User: The target is an SCP2 sterol-binding domain-containing protein from a Thermoleophilaceae bacterium: MKPLVGRVVRFVSRRIAAADRERLERALRGPLRRRAVLWTLFGAMPRFIRRRALERENIVVEWRITGRPDGRDDVRQLVIGDGAAAVLEGEPHEADLILTLSGVDFLLVATGNAMGPALFVSGALELEGDPWLAMRLPRIFGAPGPPRERRPTA

The starting nanobody is: QVQLQESGGGLVQAGGSLRLSCTYSGQTFRIISMGWFRQAPGKERETVATIWWRNDKTQYADAVKGRFTISRDNAKDTVYLEMNSLKPEDTAVYYCASLVIESDGEGVINWGQGTQVTVSS

Backbone model:
């Protein structure tokens, strides 16, 4: 990751960590601000994918972001394949995994301020498709601390 | 703490069949999915088949579609992999795995010890 991008990510992550949930919800109620935030998060998403994941993964992850004032979802697909990644509008491909969560929760997860498994347990994150892919997403994005794995003792 | 015990592996002629079993125990958890994975010598571990616990939806690797079937029996706390029309390329160590939410709310993947399947020509 480029040094400037890393500094910006850490700054944003810390700002989001300091904000209470009600403040974040109010900030995302405005359609323009919501669109700008989502455009930024999804636009940056391919840049955080590890090289190994780009070379080895062939997946489609669909994000359904709830919380629009009009009741509709913002839908995007992350497509990884053939050494490349892109985020597409809508749902042009059949998804291997569909993740549904609010704009605030997406912002919290994307900035490292919430964990996907915790959101799933609470019902704030809905999962459809391949849950094993969901559990490896942090590794795909190079997040520290993969899901806990237990191997049998010898 | 989930415990997984695989059985049913062995040596079989090409075109033959085997059924693998995976018994799970330690019921203080919420199972999300279980599955079978395999690793051939010198290769990365790969998904073979998975089953969603909430609705029994299954997914299969392309290489095994139409030949392998994953199923479960809740009365016996067991997940099966029925393998038919076996090919030498199916030779691998087969692992059962569970994706669970533990009592502390964390997601955990538990792996079995694996069972060898060898398909001879």
């Amino acid at each position: 990751m480029k040094p400037l991008v890393g500094r910006v990510v850490r700054f944003v992550s810390r700002r989001i960590a300091a904000a209470d949930r009600e403040r974040l919800e109010r900030a995302l109620r405005g359609p323009l601000r919501r669109r700008a935030v989502l455009w930024t998060l999804f636009g940056a998403m391919p840049r955080f994918i590890r090289r190994r994941a780009l070379e080895r993964e062939n997946i489609v992850v669909e994000w359904r972001i709830t919380g629009r004032p009009d009741g509709r979802d913002d839908v995007r697909q992350l497509v990884i394949g053939d050494g490349a990644a892109a985020v597409l509008e809508g749902e042009p491909h059949e998804a291997d995994l569909i993740l549904t969560l609010s704009g605030v929760d997406f912002l919290l997860v994307a900035t490292g301020n919430a964990m996907g498994p915790a959101l799933f347990v609470s019902g704030a994150l809905e999962l459809e498709g391949d849950p094993w892919l969901a559990m490896r997403l942090p590794r795909i994005f190079g997040a520290p601390g993969p899901p806990r794995e237990r191997r049998p003792t010898a | 703490q989930v415990q997984l015990q695989e059985s049913g592996g062995g040596l079989v002629q090409a075109g033959g069949s085997l059924r693998l079993s995976c018994t799970y125990s330690g019921q203080t958890f919420r199972i999300i999915s279980m599955g079978w994975f395999r690793q051939a010598p010198g290769k990365e571990r790969e998904t073979v088949a998975t089953i969603w616990w909430r609705n029994d939806k299954t997914q299969y690797a392309d290489a095994v579609k139409g030949r392998f079937t994953i199923s479960r029996d809740n009365a016996k706390d067991t997940v099966y992999l029925e393998m038919n029309s076996l090919k030498p390329e199916d030779t691998a160590v087969y692992y059962c795995a569970s994706l669970v939410i533990e009592s502390d709310g964390e997601g955990v993947i538990n792996w079995g010890q694996g069972t060898q399947v060898t398909v001879s020509s």

How does it sit?

Advisor: The structures and binding effects here are all computed predictions, not experimental findings. Numbering runs sequentially along each chain.

Binder S33, F37, T50, A97, L99 and I109 surround target W132. Binder I32 and I101 meet target F120 and V121, while W52 lies against target L127, G129 and P131. Binder I109 and W111 hydrogen-bond to the target's R148–R150 backbone, and E102 and D104 form salt bridges with those arginines. This is the first baseline.

User: Binder R30, in CDR1, has no steady contact. Is R30->F a good idea or a bad idea for binding?

Advisor: Good idea, predicted affinity rises. F30 rests against target F120 and V121, probably helping by covering their hydrophobic surface. This becomes the baseline.

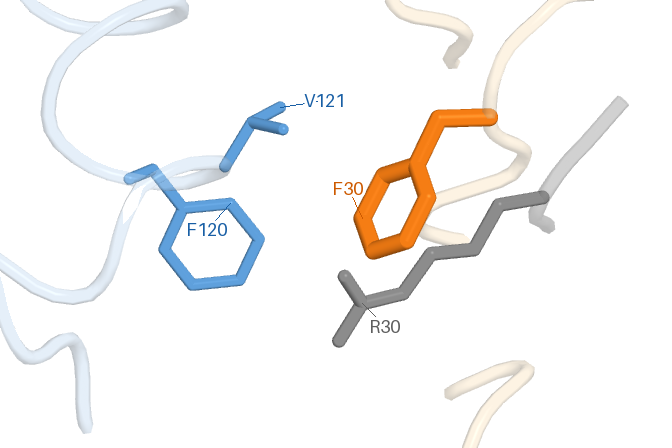
R30->F beside target F120 and V121, with the old side chain gray, the new one orange and target residues blue. The close-ups each come from a single predicted structure, whose polar contacts are dashed; the discussion ignores those that don't recur across predictions.

User: Binder I32 touches target F120 and P131, A97 meets target W132, G107 bonds to target R148's backbone, and N110 grazes target R150. How would you describe the impact of I32->Y + A97->V + G107->A + N110->R?

Advisor: Strongly negative, the predictions suggest, with no reliable pose. Larger side chains may crowd the interface, but no single mutation can be blamed.

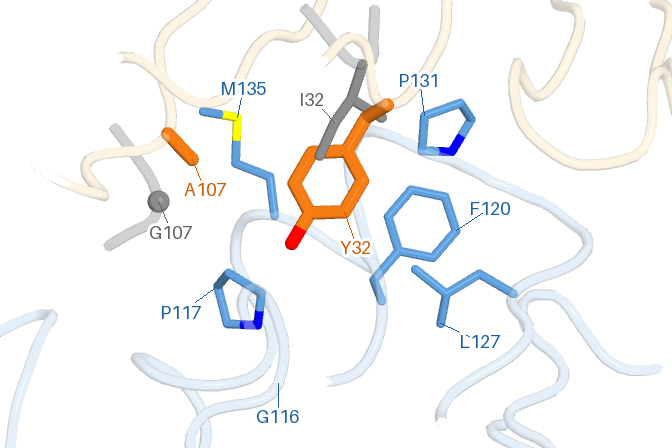
I32->Y and G107->A near target P117, F120, P131 and M135.

User: Binder F29 brushes target V121, I101 touches target P117 and V121, E102 pairs with target R150, and G107 bonds to target R148. Could F29->R + I101->T + E102->Q + G107->L give a tighter hold?

Advisor: No, a far looser hold is predicted, and the binder's placement is uncertain. Giving up hydrophobic contact and a charge pair together may contribute.

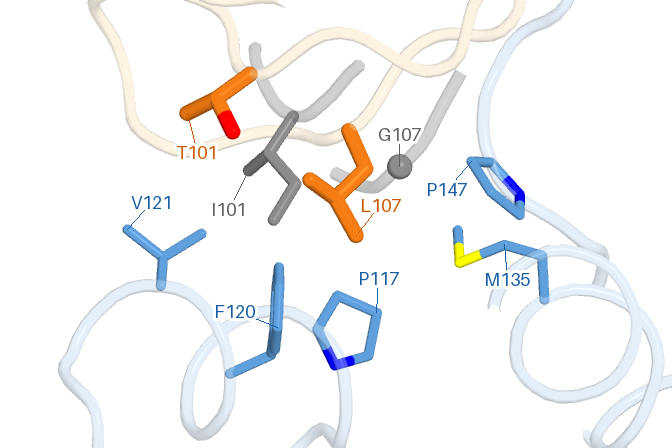
G107->L and I101->T near target P117, V121, M135 and P147.

User: Binder L99 sits against target P131, W132 and M135, and E106 skims target M115. Is binding lost with L99->G + E106->Y?

Advisor: No, it's predicted to be preserved, and the baseline stays. G99 keeps only faint contact, while Y106 reaches target M115, G145 and P146. A gain may be offsetting a loss.

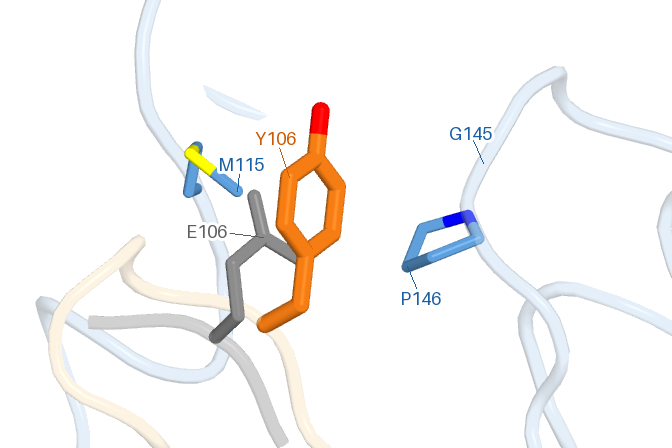
E106->Y beside target M115, G145 and P146.

User: Binder I32 touches target F120 and P131, and G105 grazes target M115, P117 and A118. I32->V + G105->Y: good idea or bad?

Advisor: Good idea, computed affinity rises, and both mutations join the baseline. V32 keeps target F120, while Y105 spreads across target M115, P117, A118 and V121. The ring plausibly covers nonpolar surface that glycine leaves open, though this design doesn't separate the mutations.

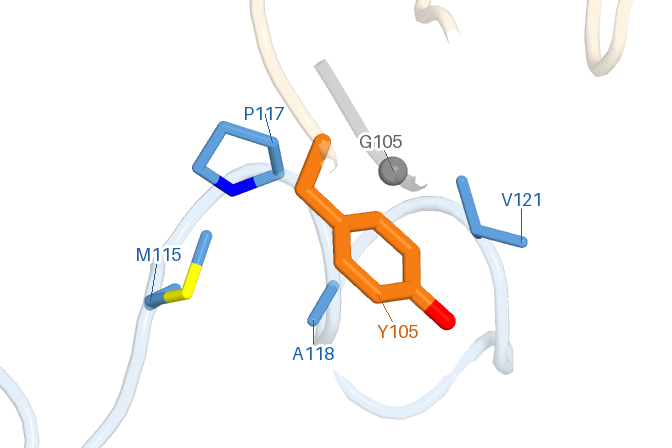
G105->Y beside target M115, P117, A118 and V121.

User: Binder W52, in CDR2, contacts target F120, L127, G129 and P131 and hydrogen-bonds to G129's backbone. What is the impact of W52->Y?

Advisor: Negative, most likely, for predicted binding. Y52 bonds to target L127's backbone instead, and binder R54 and Q59 lose their bonds to the backbone of target F120 and G129. The smaller ring seems to support this network less well.

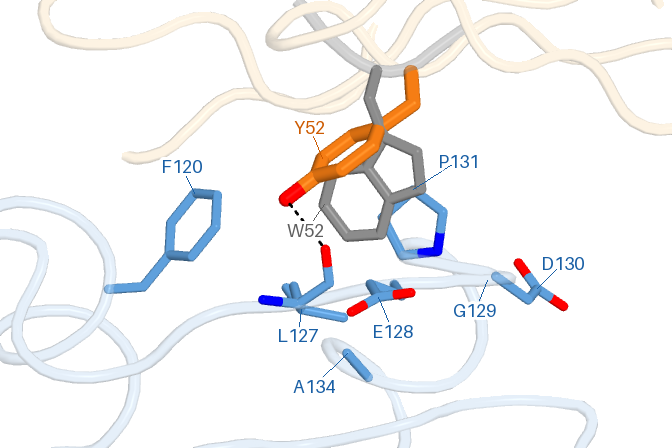
W52->Y among target F120, L127, G129 and P131.

User: Binder Y105, in CDR3, covers target M115, P117, A118 and V121. Could Y105->D tighten the hold?

Advisor: No, the modelled hold is looser. D105 retains only target A118. A short, charged side chain probably suits this nonpolar patch poorly, which supports a role for the tyrosine.

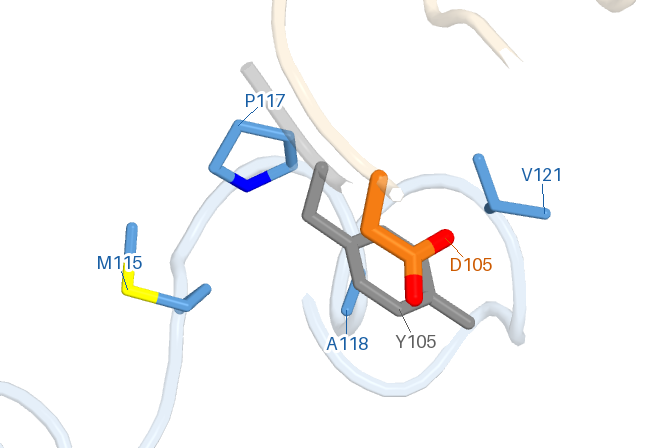
Y105->D beside target M115, P117, A118 and V121.

User: Back to binder W52, against target F120, L127, G129 and P131. Is binding lost with W52->H?

Advisor: Yes, predicted binding declines sharply. H52 reaches only target P131 and loses the backbone bond. Smaller and more polar than tyrosine, it apparently cannot span this surface.

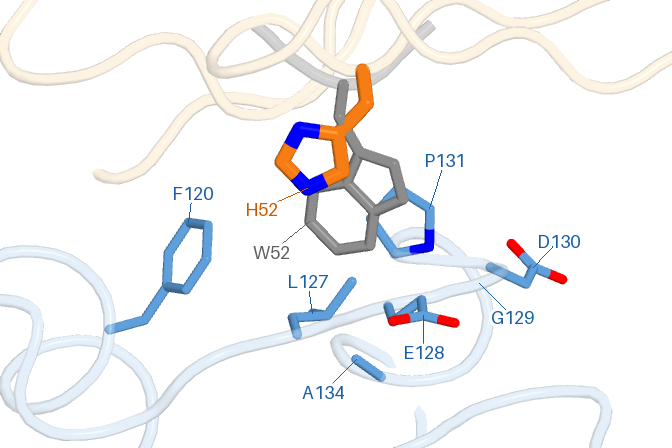
W52->H among target F120, L127, G129 and P131.

User: Binder Q59 bonds to target G129, S98 brushes target W132, L99 meets target P131, W132 and M135, and N110 touches target R150. Is Q59->R + S98->D + L99->R + N110->T a good idea?

Advisor: Bad idea; expected binding drops steeply, and no dependable pose emerges. Burying charges near target W132 is one possible cause.

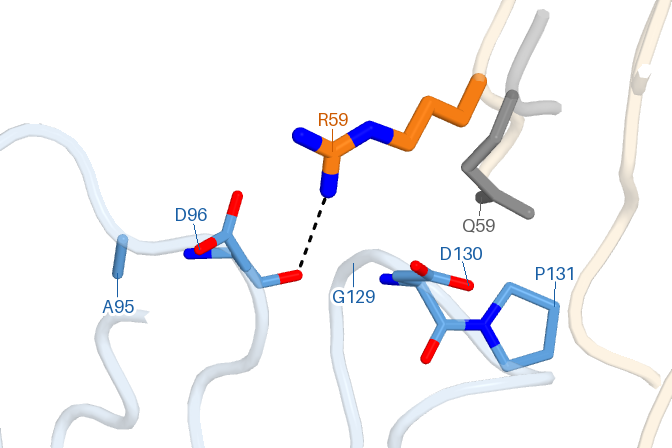
Q59->R near target D96, G129, D130 and P131.

User: Binder S33, in CDR1, touches target P131 and W132. How would you describe the impact of S33->T?

Advisor: Negligible, by prediction, so the baseline keeps serine. T33 touches the same residues, suggesting that the extra methyl fits but adds little.

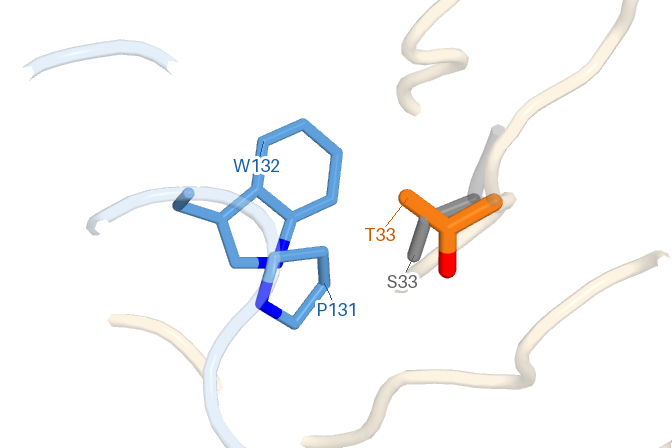
S33->T beside target P131 and W132.

User: Binder R54, in CDR2, leans on target F120 and bonds to its backbone. Could R54->H give a tighter hold?

Advisor: No, the predicted hold stays similar, and R54 remains. H54 touches target F120 without the hydrogen bond, so that bond appears dispensable.

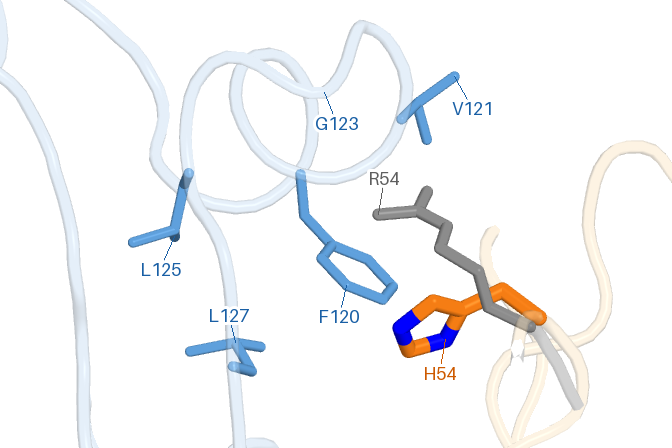
R54->H near target F120, V121 and L127.

User: Binder W52 spans target F120, L127, G129 and P131, N55 has no stable contact, E106 grazes target R148, and G107 bonds to that arginine's backbone. Is binding lost with W52->Y + N55->D + E106->G + G107->A?

Advisor: No, a gain is predicted, and all four enter the baseline. Y52 bonds to target L127's backbone, D55 makes no steady contact, and G106 brushes target M115 and R148. A107 keeps its backbone bond and adds contact with target P147. Since W52->Y alone fares worse, its companions probably compensate, perhaps through alanine's methyl, but none is isolated.

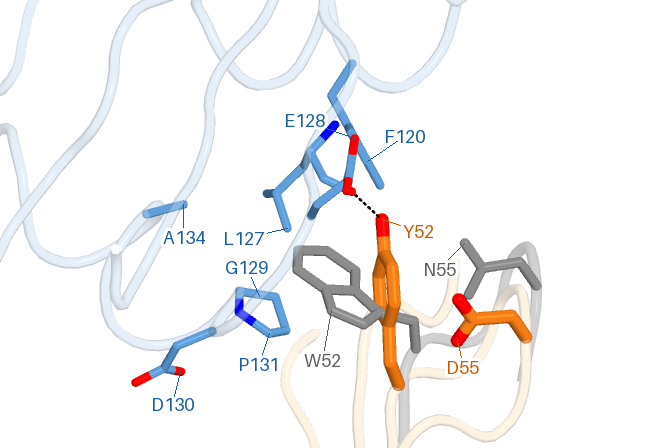
W52->Y and N55->D with target F120, L127, G129 and P131.

User: Binder V100, in CDR3, has no lasting target contact. V100->T: good idea or bad?

Advisor: Bad idea; predicted binding falls a long way. T100 makes no steady contact either, but binder Y105 loses target M115 and E102 loses its salt bridge with target R148. Valine may support the loop's shape.

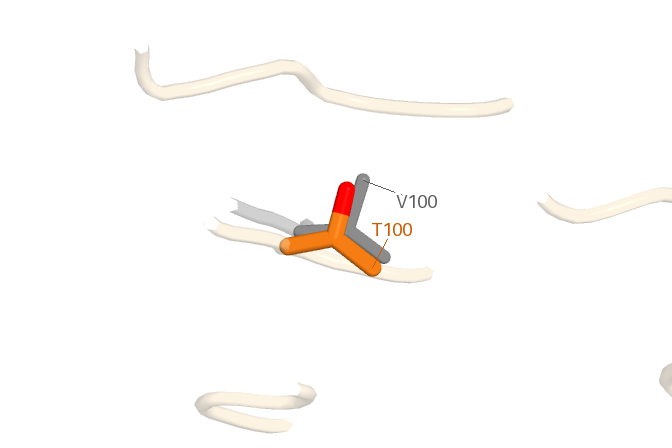
V100->T, with no target residue close enough to draw.

User: Binder V32 touches target F120 and P131, M34 and S98 skim target W132, and E102 pairs with target R148 and R150. What is the impact of V32->P + M34->N + S98->R + E102->D?

Advisor: Very negative in the predictions, with no trustworthy pose. Proline could distort CDR1, or the polar replacements could disturb the fold, but the cause is unresolved.

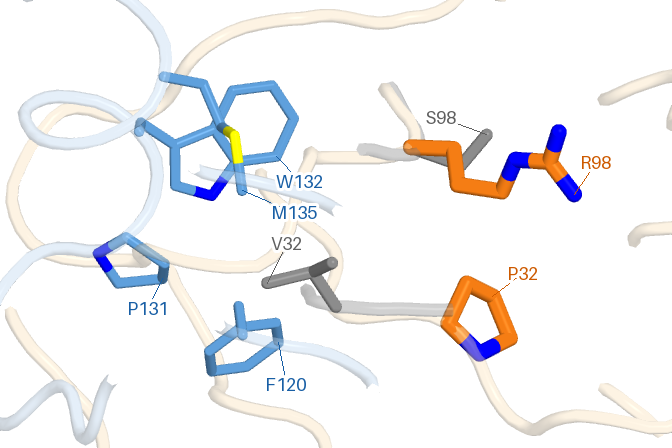
V32->P and S98->R laid onto the baseline's pose, near target F120, P131, W132 and M135.

User: Neither binder I31, in CDR1, nor V100 steadily touches the target. Could I31->R + V100->T tighten the hold?

Advisor: No, a much looser hold is expected, without a settled pose. V100->T is already damaging alone, so this says little about arginine.

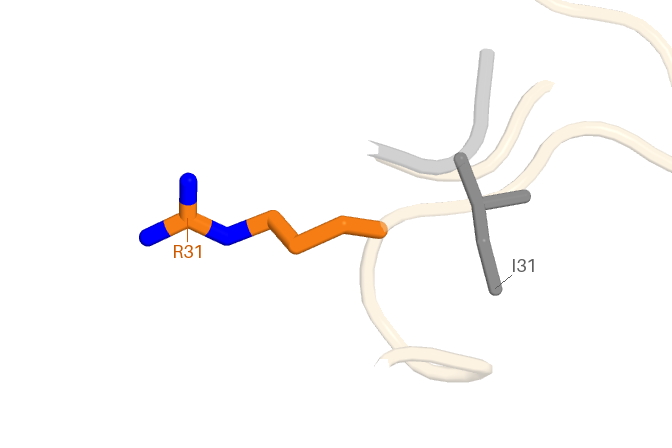
I31->R laid onto the baseline's pose, with no target residue close enough to draw.

User: Binder S103, in CDR3, makes no consistent contact with the target. Is binding lost with S103->P?

Advisor: No, modelled binding is preserved, and the baseline keeps serine. P103 forms no lasting contact either, and the loop seems to accommodate the stiffer backbone.

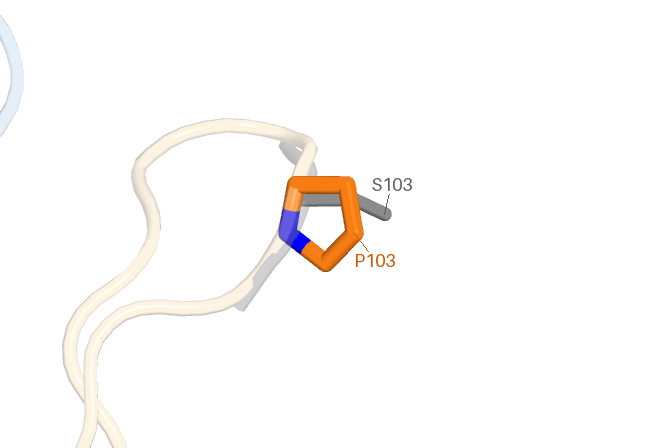
S103->P, with no target residue near enough to show.

User: Binder I31 has no stable target contact. Is I31->R on its own a good idea or a bad one?

Advisor: Bad idea; predicted binding drops severely, and the binder's placement is uncertain. Contacts don't explain it; isoleucine may help organize CDR1.

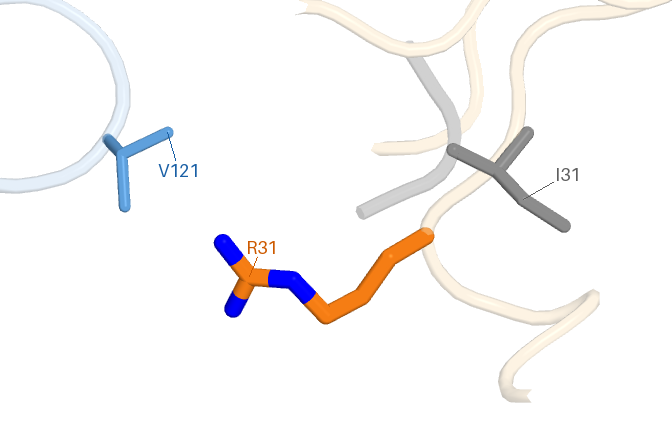
I31->R laid onto the baseline's pose, near target V121.

User: Which design comes out best?

Advisor: The one carrying R30->F + I32->V + W52->Y + N55->D + G105->Y + E106->G + G107->A. Its interface is confidently modelled, and it is predicted to bind far better than the start. Its sequence is: QVQLQESGGGLVQAGGSLRLSCTYSGQTFFIVSMGWFRQAPGKERETVATIYWRDDKTQYADAVKGRFTISRDNAKDTVYLEMNSLKPEDTAVYYCASLVIESDYGAVINWGQGTQVTVSS

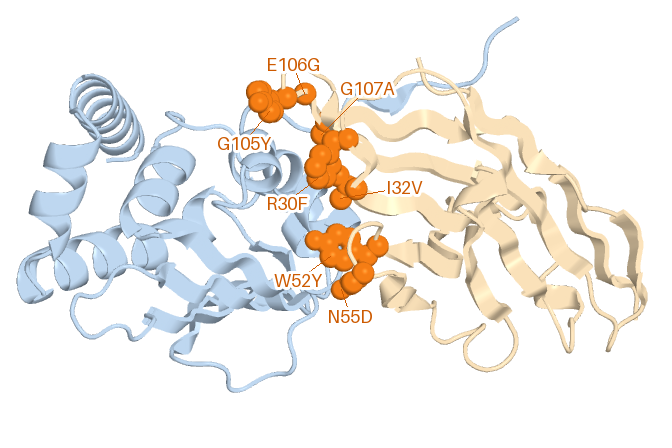
The whole final complex, with the target pale blue, the binder pale orange and side chains that differ from the start as orange spheres.

User: What does this target want from a binder?

Advisor: The predictions favor broad nonpolar cover: binder F30 and I101 on target F120 and V121, and binder Y105 over target M115, A118 and V121. Binder position 52 suits a large aromatic against target L127 and P131, either tryptophan or, with its companion mutations, tyrosine.

Target W132 stays enclosed by small binder side chains at 33, 50 and 97 and hydrophobic ones at 37, 99 and 109. Binder A107, I109 and W111 bond to the target's R148–R150 backbone, while acidic binder E102 pairs with both arginines.

The predictions disfavor histidine at binder position 52 and aspartate at 105, and less clearly, added bulk or charge around target W132. They also favor keeping binder I31 and V100 hydrophobic, even though neither steadily touches the target.